Target, the ribosomal silencing factor RsfS from Chloroflexota: MNLSPDTRRERRRSLEPAKLAHLIVDLLEEHLAVEIVMLDLREITPLADFFVICTAESNRQTRMLQEIIAEELKKEHNTRPLSTEGEPASGWVLLDYNTVVVHIFSKETRAFYRLEELWKEAPVVLKIQ

Starting binder, a nanobody: QVQLQESGGGLVQAGGSLRLSCAASGIPLSNAIAAWYRQTPGKQRERIAIILLRDLAAYVDSVKGRFTISRDDAKNTMYLQMNSLIPEDTAVYYCNLPPPTYRSGEDFWGRGTQVTVSS

The site spans a target sheet (Glu85, Trp92, Leu94, Asp96), neighbouring loops (Leu47, Asn98, Trp119) and a helical stretch (Tyr113, Leu118). The binder meets it with all three CDR loops and some framework residues. Numbering runs sequentially along each chain, without an antibody scheme.

Every structure and binding outcome here is computed, not measured. Each candidate carries mutations to the template, the best binder so far, and is compared with it.

## Candidate 1

Q: If we make Arg54Gly and Ser104Ile, do we lose predicted affinity?

A: Yes, it falls sharply. In CDR2, Arg54 forms a salt bridge with target Asp96 and hydrogen bonds to the backbone of target Leu47 and Asn98. Glycine loses all of these, the likely cause, since CDR3 position 104 has no steady contact before or after.

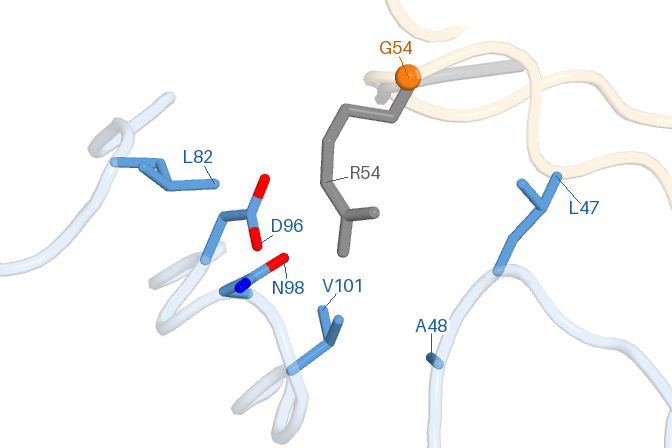
Arg54Gly near target Leu47, Asp96 and Asn98, with the old side chain gray, the new orange and the target blue. These views use one predicted model apiece and draw its polar contacts as dashes; a bond that most other predictions lack is treated as absent in the text.

## Candidate 2

Q: Is Ala58Thr predicted to strengthen or weaken binding?

A: To weaken it. Like alanine, threonine at this CDR2 position rests against target Leu118 and Trp119, and it adds a hydrogen bond to the Leu118 backbone. The extra bulk may cost more than that bond repays.

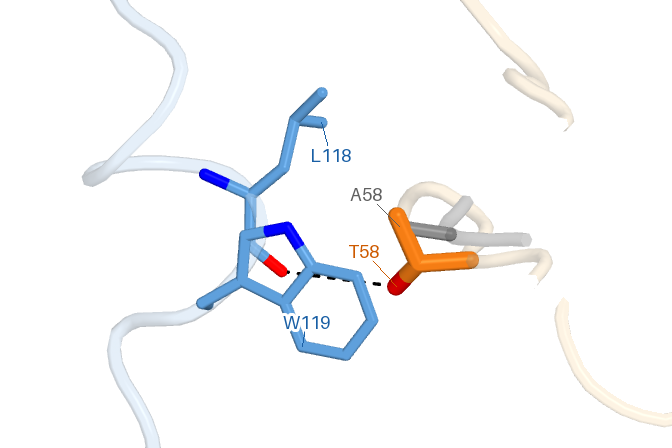
Ala58Thr beside target Leu118 and Trp119.

## Candidate 3

Q: Does Asn31Lys with Tyr102Ser improve predicted binding?

A: No, it is on a par, and the template stays. In CDR1, Asn31 lies against target Glu85, which lysine only grazes despite its complementary charge. CDR3 position 102 goes from no steady contact to brushing target Ser90.

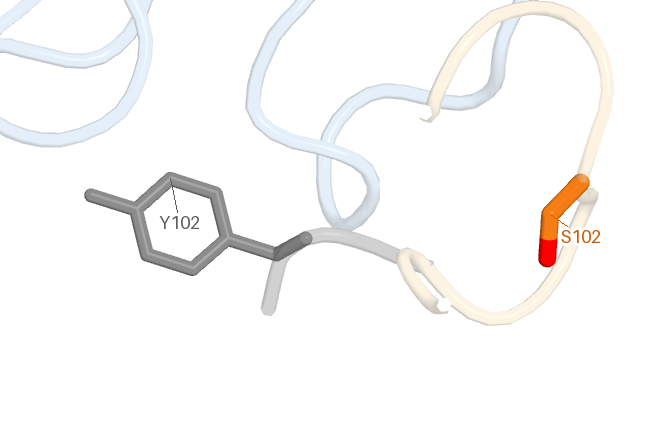
Tyr102Ser, with the template overlaid on the candidate's pose and no target residue near enough to draw.

## Candidate 4

Q: Is Arg54Trp with Ser104Val worth making?

A: Probably not; predicted binding drops steeply. Tryptophan hydrogen-bonds to target Asp96 and touches target Val101, but cannot replace arginine's charge and loses its backbone bonds. Binder position 104 stays out of contact.

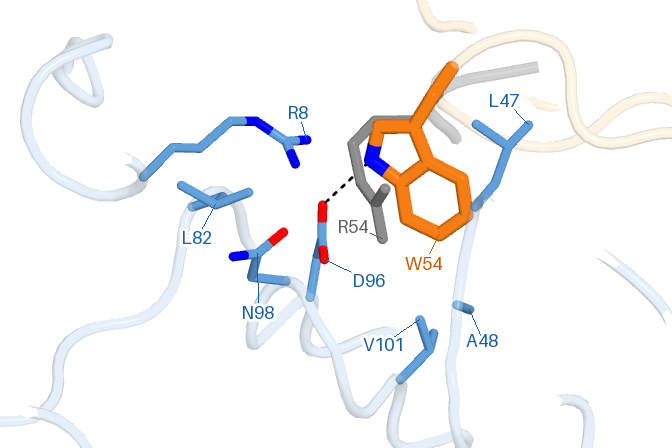
Arg54Trp among target Leu47, Asp96, Asn98 and Val101.

## Candidate 5

Q: Is predicted binding preserved with Ala58Leu?

A: No, it is greatly reduced. Leucine touches the same target pair as alanine, Leu118 and Trp119, while binder Arg54 stops packing against target Asp96. A bigger side chain may wedge CDR2 out of place.

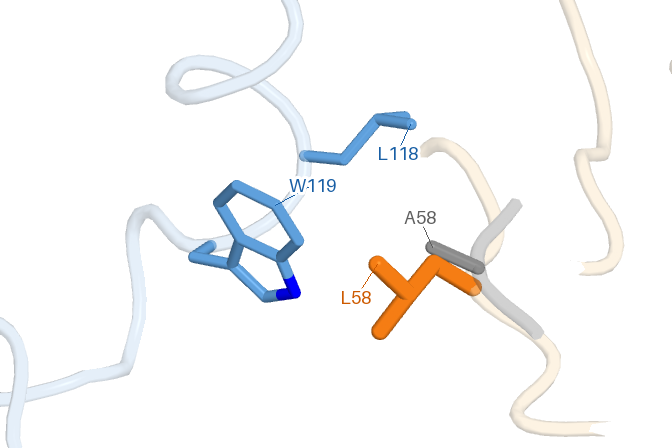
Ala58Leu beside target Leu118 and Trp119.

## Candidate 6

Q: True or false: Leu53Pro with Pro100Leu is expected to outperform the template.

A: True, and both mutations are carried forward. In CDR2, Pro53 keeps target Leu94 but leaves the acidic Glu85 and Asp96, poor partners for leucine. In CDR3, Pro100 only skims target Ser90, whereas Leu100 covers target Gly86 and Trp92. Binder Asn31 also gains a hydrogen bond to target Ser83. Either mutation could account for the gain.

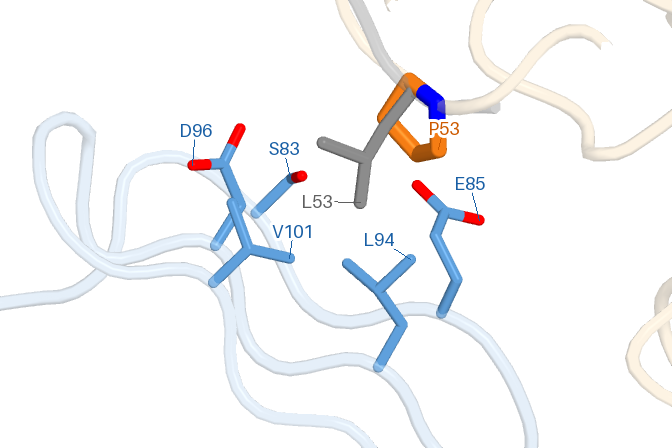
Leu53Pro near target Glu85, Leu94 and Asp96.

## Candidate 7

Q: Do Leu52Phe and Pro98Arg cost predicted affinity?

A: Yes, heavily. In the template, CDR2's Leu52 contacts target Phe51 and Trp119, and CDR3's Pro98 contacts target Trp92 and Tyr113. Bulk or charge may disrupt these aromatic patches, but the candidate cannot be placed reliably.

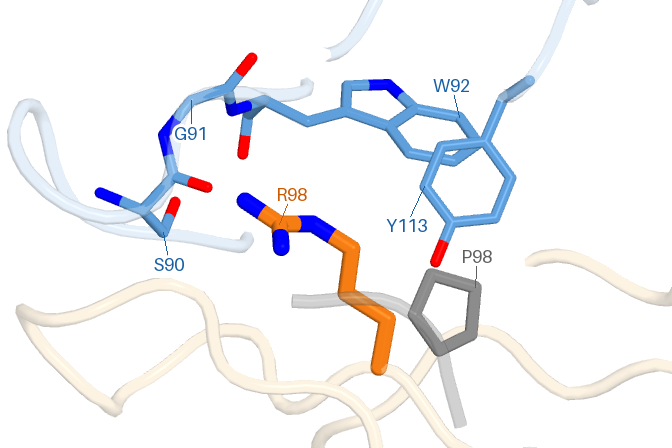
Pro98Arg near target Trp92 and Tyr113, with the candidate overlaid on the template's pose.

## Candidate 8

Q: Should Leu56Asn with Leu100Tyr strengthen or weaken binding?

A: The pair is predicted to weaken it. In CDR2, Asn56 keeps target Leu47 but loses target Phe51. Tyr100 retains leucine's contacts, adding target Glu85 and a backbone hydrogen bond to target Ser90. Polar asparagine on a greasy patch is a plausible, unisolated cause.

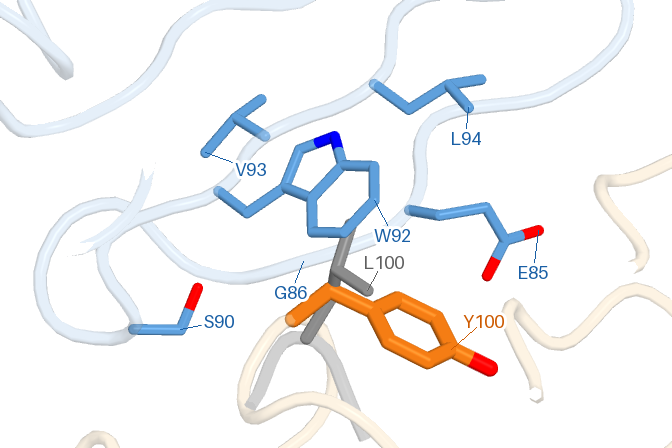
Leu100Tyr near target Glu85, Gly86, Ser90 and Trp92.

## Candidate 9

Q: Compared with the template, does Asn96Leu improve modelled binding?

A: No, it declines greatly. Binder Asn96, at the base of CDR3, hardly reaches target Tyr113. With leucine the binder docks differently, bringing this position against target Pro46 and Leu47. Asparagine may help support the original arrangement.

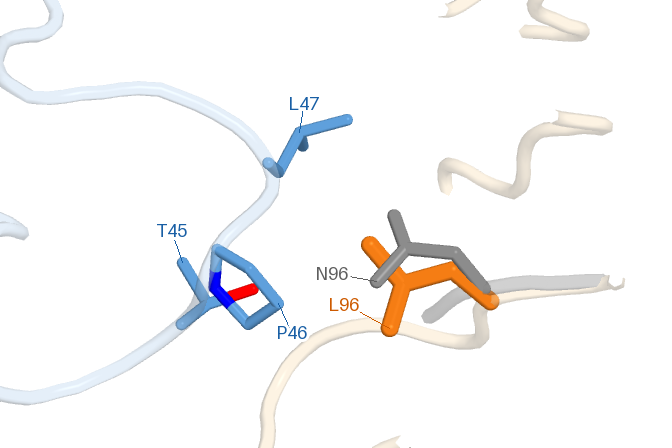
Asn96Leu near target Pro46 and Leu47, with the template overlaid on the candidate's pose.

## Candidate 10

Q: What about Ile33Ala with Ile50Pro: worth it?

A: Probably not; binding is predicted to fall. Ile33 in CDR1 covers target Trp92 and Leu94, which alanine is too short to reach. Pro50 in CDR2 keeps isoleucine's contact with target Leu118, but may strain its own strand.

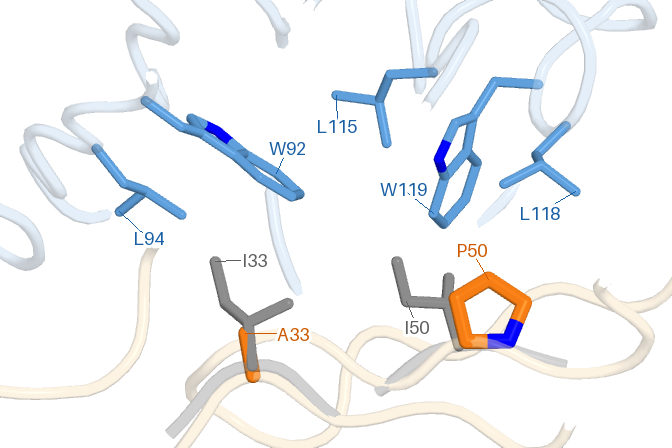
Ile33Ala and Ile50Pro near target Trp92, Leu94 and Leu118.

## Candidate 11

Q: Does computed binding survive Leu52Tyr with Arg54Val?

A: It is much reduced, and no dependable pose emerges. Valine cannot make arginine's salt bridge to target Asp96, and tyrosine may crowd leucine's place by target Phe51 and Trp119. Both explanations are tentative.

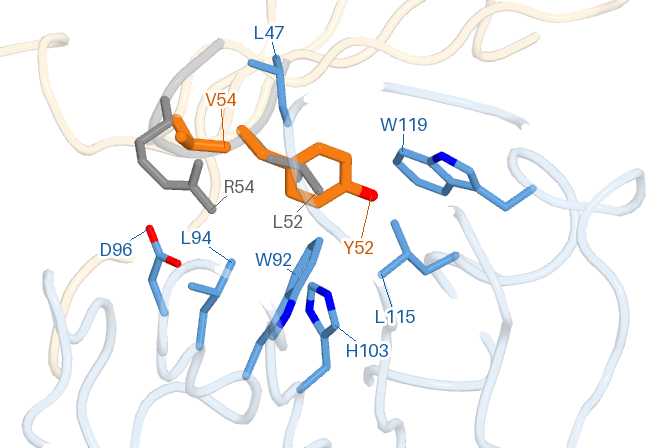
Leu52Tyr and Arg54Val near target Trp92, Asp96 and Trp119, with the candidate overlaid on the template's pose.

## Candidate 12

Q: True or false: Pro98Ile is predicted to beat the template.

A: False, it underperforms. Isoleucine keeps proline's contacts with target Trp92 and Tyr113. However, binder Asn31 loses its hydrogen bonds to target Ser83 and Glu85, and binder Ile33 leaves target Leu94. Proline's rigid ring may keep the loops aligned.

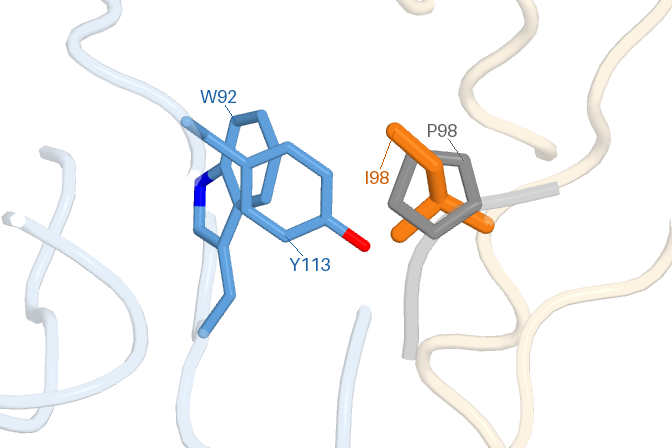
Pro98Ile beside target Trp92 and Tyr113.

## Candidate 13

Q: If we make Arg54Trp and Pro99Phe, does predicted affinity suffer?

A: Yes, severely. The pair removes the charge facing target Asp96 and a CDR3 proline resting on target Tyr113. The modelled placement is too uncertain to interpret new contacts.

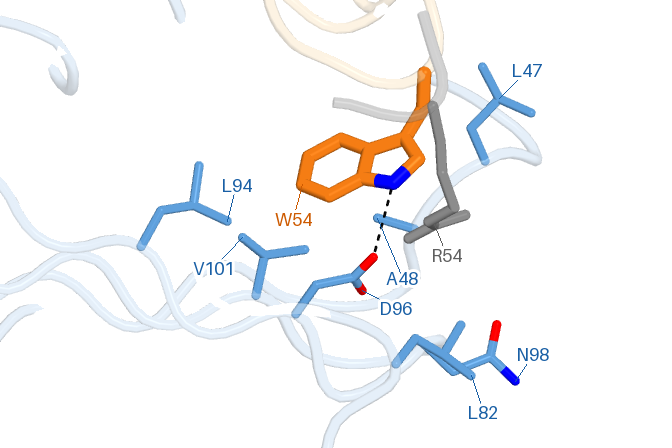
Arg54Trp near target Leu47, Asp96 and Asn98.

## Candidate 14

Q: Is Leu56Ile predicted to tighten or loosen binding?

A: To tighten it, so this becomes the template. Isoleucine stays on target Leu47 and loses target Phe51, so the contacts do not explain the gain. Its branching may steady CDR2 while keeping the position hydrophobic.

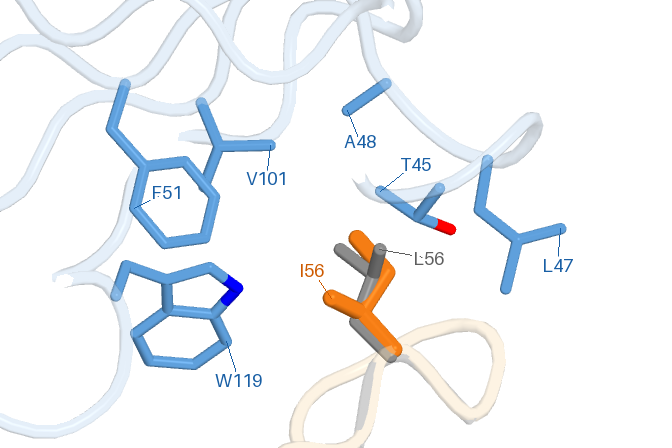
Leu56Ile near target Leu47, Phe51 and Trp119.

## Candidate 15

Q: Does the Arg54Gln and Ser104Gly version have better predicted binding?

A: No, far worse. Glutamine hydrogen-bonds to target Asp96 and the Asn98 backbone, but loses the salt bridge and the bond to target Leu47. Gly104 merely brushes target Ala89 and Ser90, and binder Asn31 loses its hydrogen bonds. Polarity alone seems insufficient at position 54.

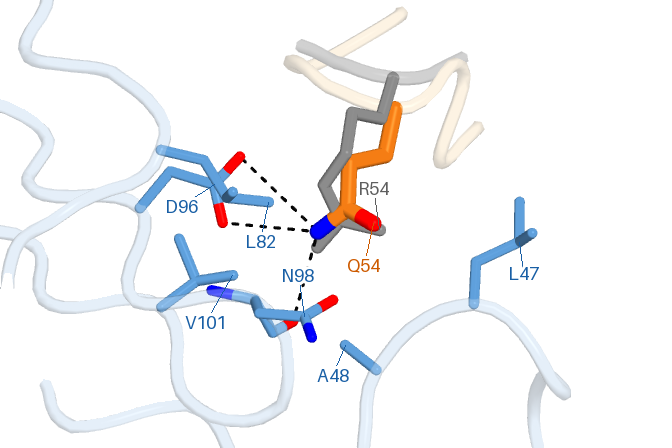
Arg54Gln near target Leu47, Asp96 and Asn98.

## Candidate 16

Q: Would Ala58Gly with Thr101Tyr be worthwhile?

A: Probably, yes. A gain is predicted, and both join the template. Gly58 eases away from target Leu118 and Trp119, while binder Ile56 reaches target Phe51. In CDR3, Thr101 has no steady contact, but tyrosine lies across target Glu85 and Gly86, hydrogen-bonding to the former and the latter's backbone. Either change, or both, may help.

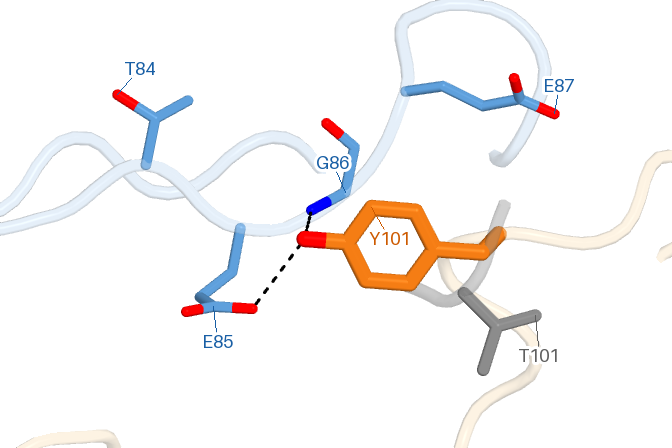
Thr101Tyr beside target Glu85 and Gly86.

## Candidate 17

Q: Is modelled binding preserved with Asn31Arg and Gly58Pro?

A: No, it drops markedly. Arginine gives up asparagine's hydrogen bonds to target Ser83 and Glu85. Proline restores packing against target Leu118 and Trp119, but binder Ile50 and Leu52 both lose that tryptophan, suggesting a displaced CDR2.

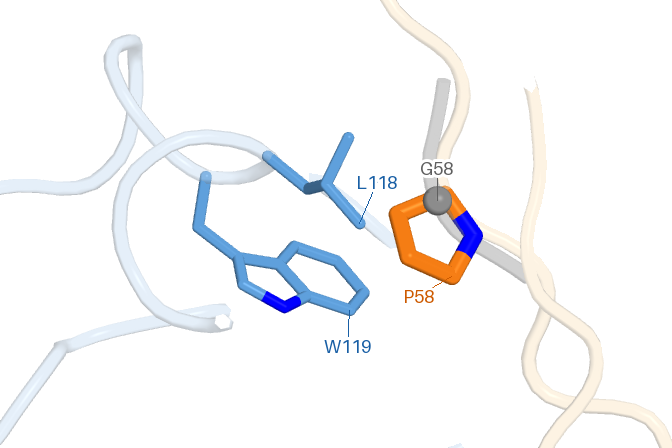
Gly58Pro beside target Leu118 and Trp119.

## Candidate 18

Q: True or false: Pro98Leu should outperform the template.

A: False, it is predicted to bind less well. Leucine still touches target Trp92 and Tyr113, and binder Tyr37 gains target Phe112. Yet, as with isoleucine here, binder Asn31 loses both hydrogen bonds, again suggesting that proline positions the loops.

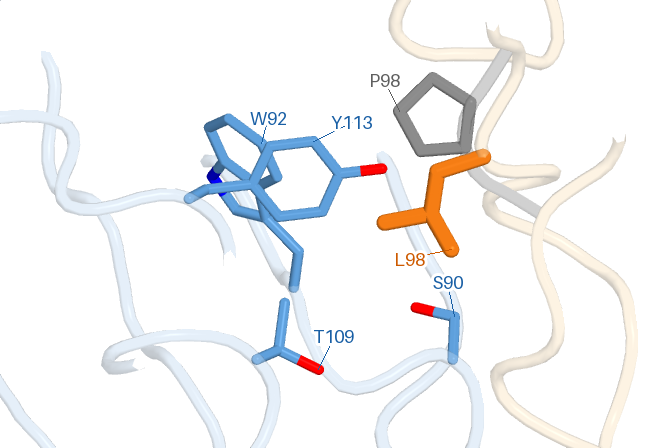
Pro98Leu beside target Trp92 and Tyr113.

## The overall best design

Candidate 16 combines Leu53Pro, Leu56Ile, Ala58Gly, Pro100Leu and Thr101Tyr. It has a confidently modelled interface and is predicted to bind far better than the starting nanobody.

Final sequence: QVQLQESGGGLVQAGGSLRLSCAASGIPLSNAIAAWYRQTPGKQRERIAIILPRDIAGYVDSVKGRFTISRDDAKNTMYLQMNSLIPEDTAVYYCNLPPLYYRSGEDFWGRGTQVTVSS

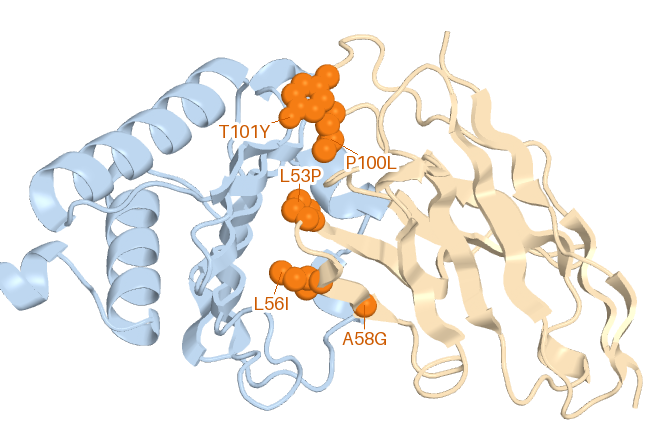
The final complex, with the target pale blue, the binder pale orange and the mutated side chains as orange spheres.

## What this target wants

The predictions favor binder Arg54, pairing with target Asp96 and bonding to nearby backbone. Every candidate replacing it fares far worse, though each carries a second mutation.

They also favor aliphatic binder side chains over the target's hydrophobic surface: Ile33 on Trp92 and Leu94, Ile50 on Leu118 and Trp119, Leu52 on Phe51 and Trp119, and Ile56 on Leu47 and Phe51. Binder Pro53 sits on target Leu94, and Pro98 on target Trp92 and Tyr113. Around target Glu85 and Gly86, the best design uses Leu100 for packing and Asn31 and Tyr101 for hydrogen bonds. Framework Arg47 bonds to the backbone of target Tyr113 and Arg114, and Lys64 pairs with target Glu121, though neither is varied.

On the binder, the predictions argue against anything larger than alanine at 58, replacing Pro98, leucine at 96 and, less certainly, aromatic rings at 52. Added contacts alone do not ensure better predicted binding, especially when established ones are disturbed.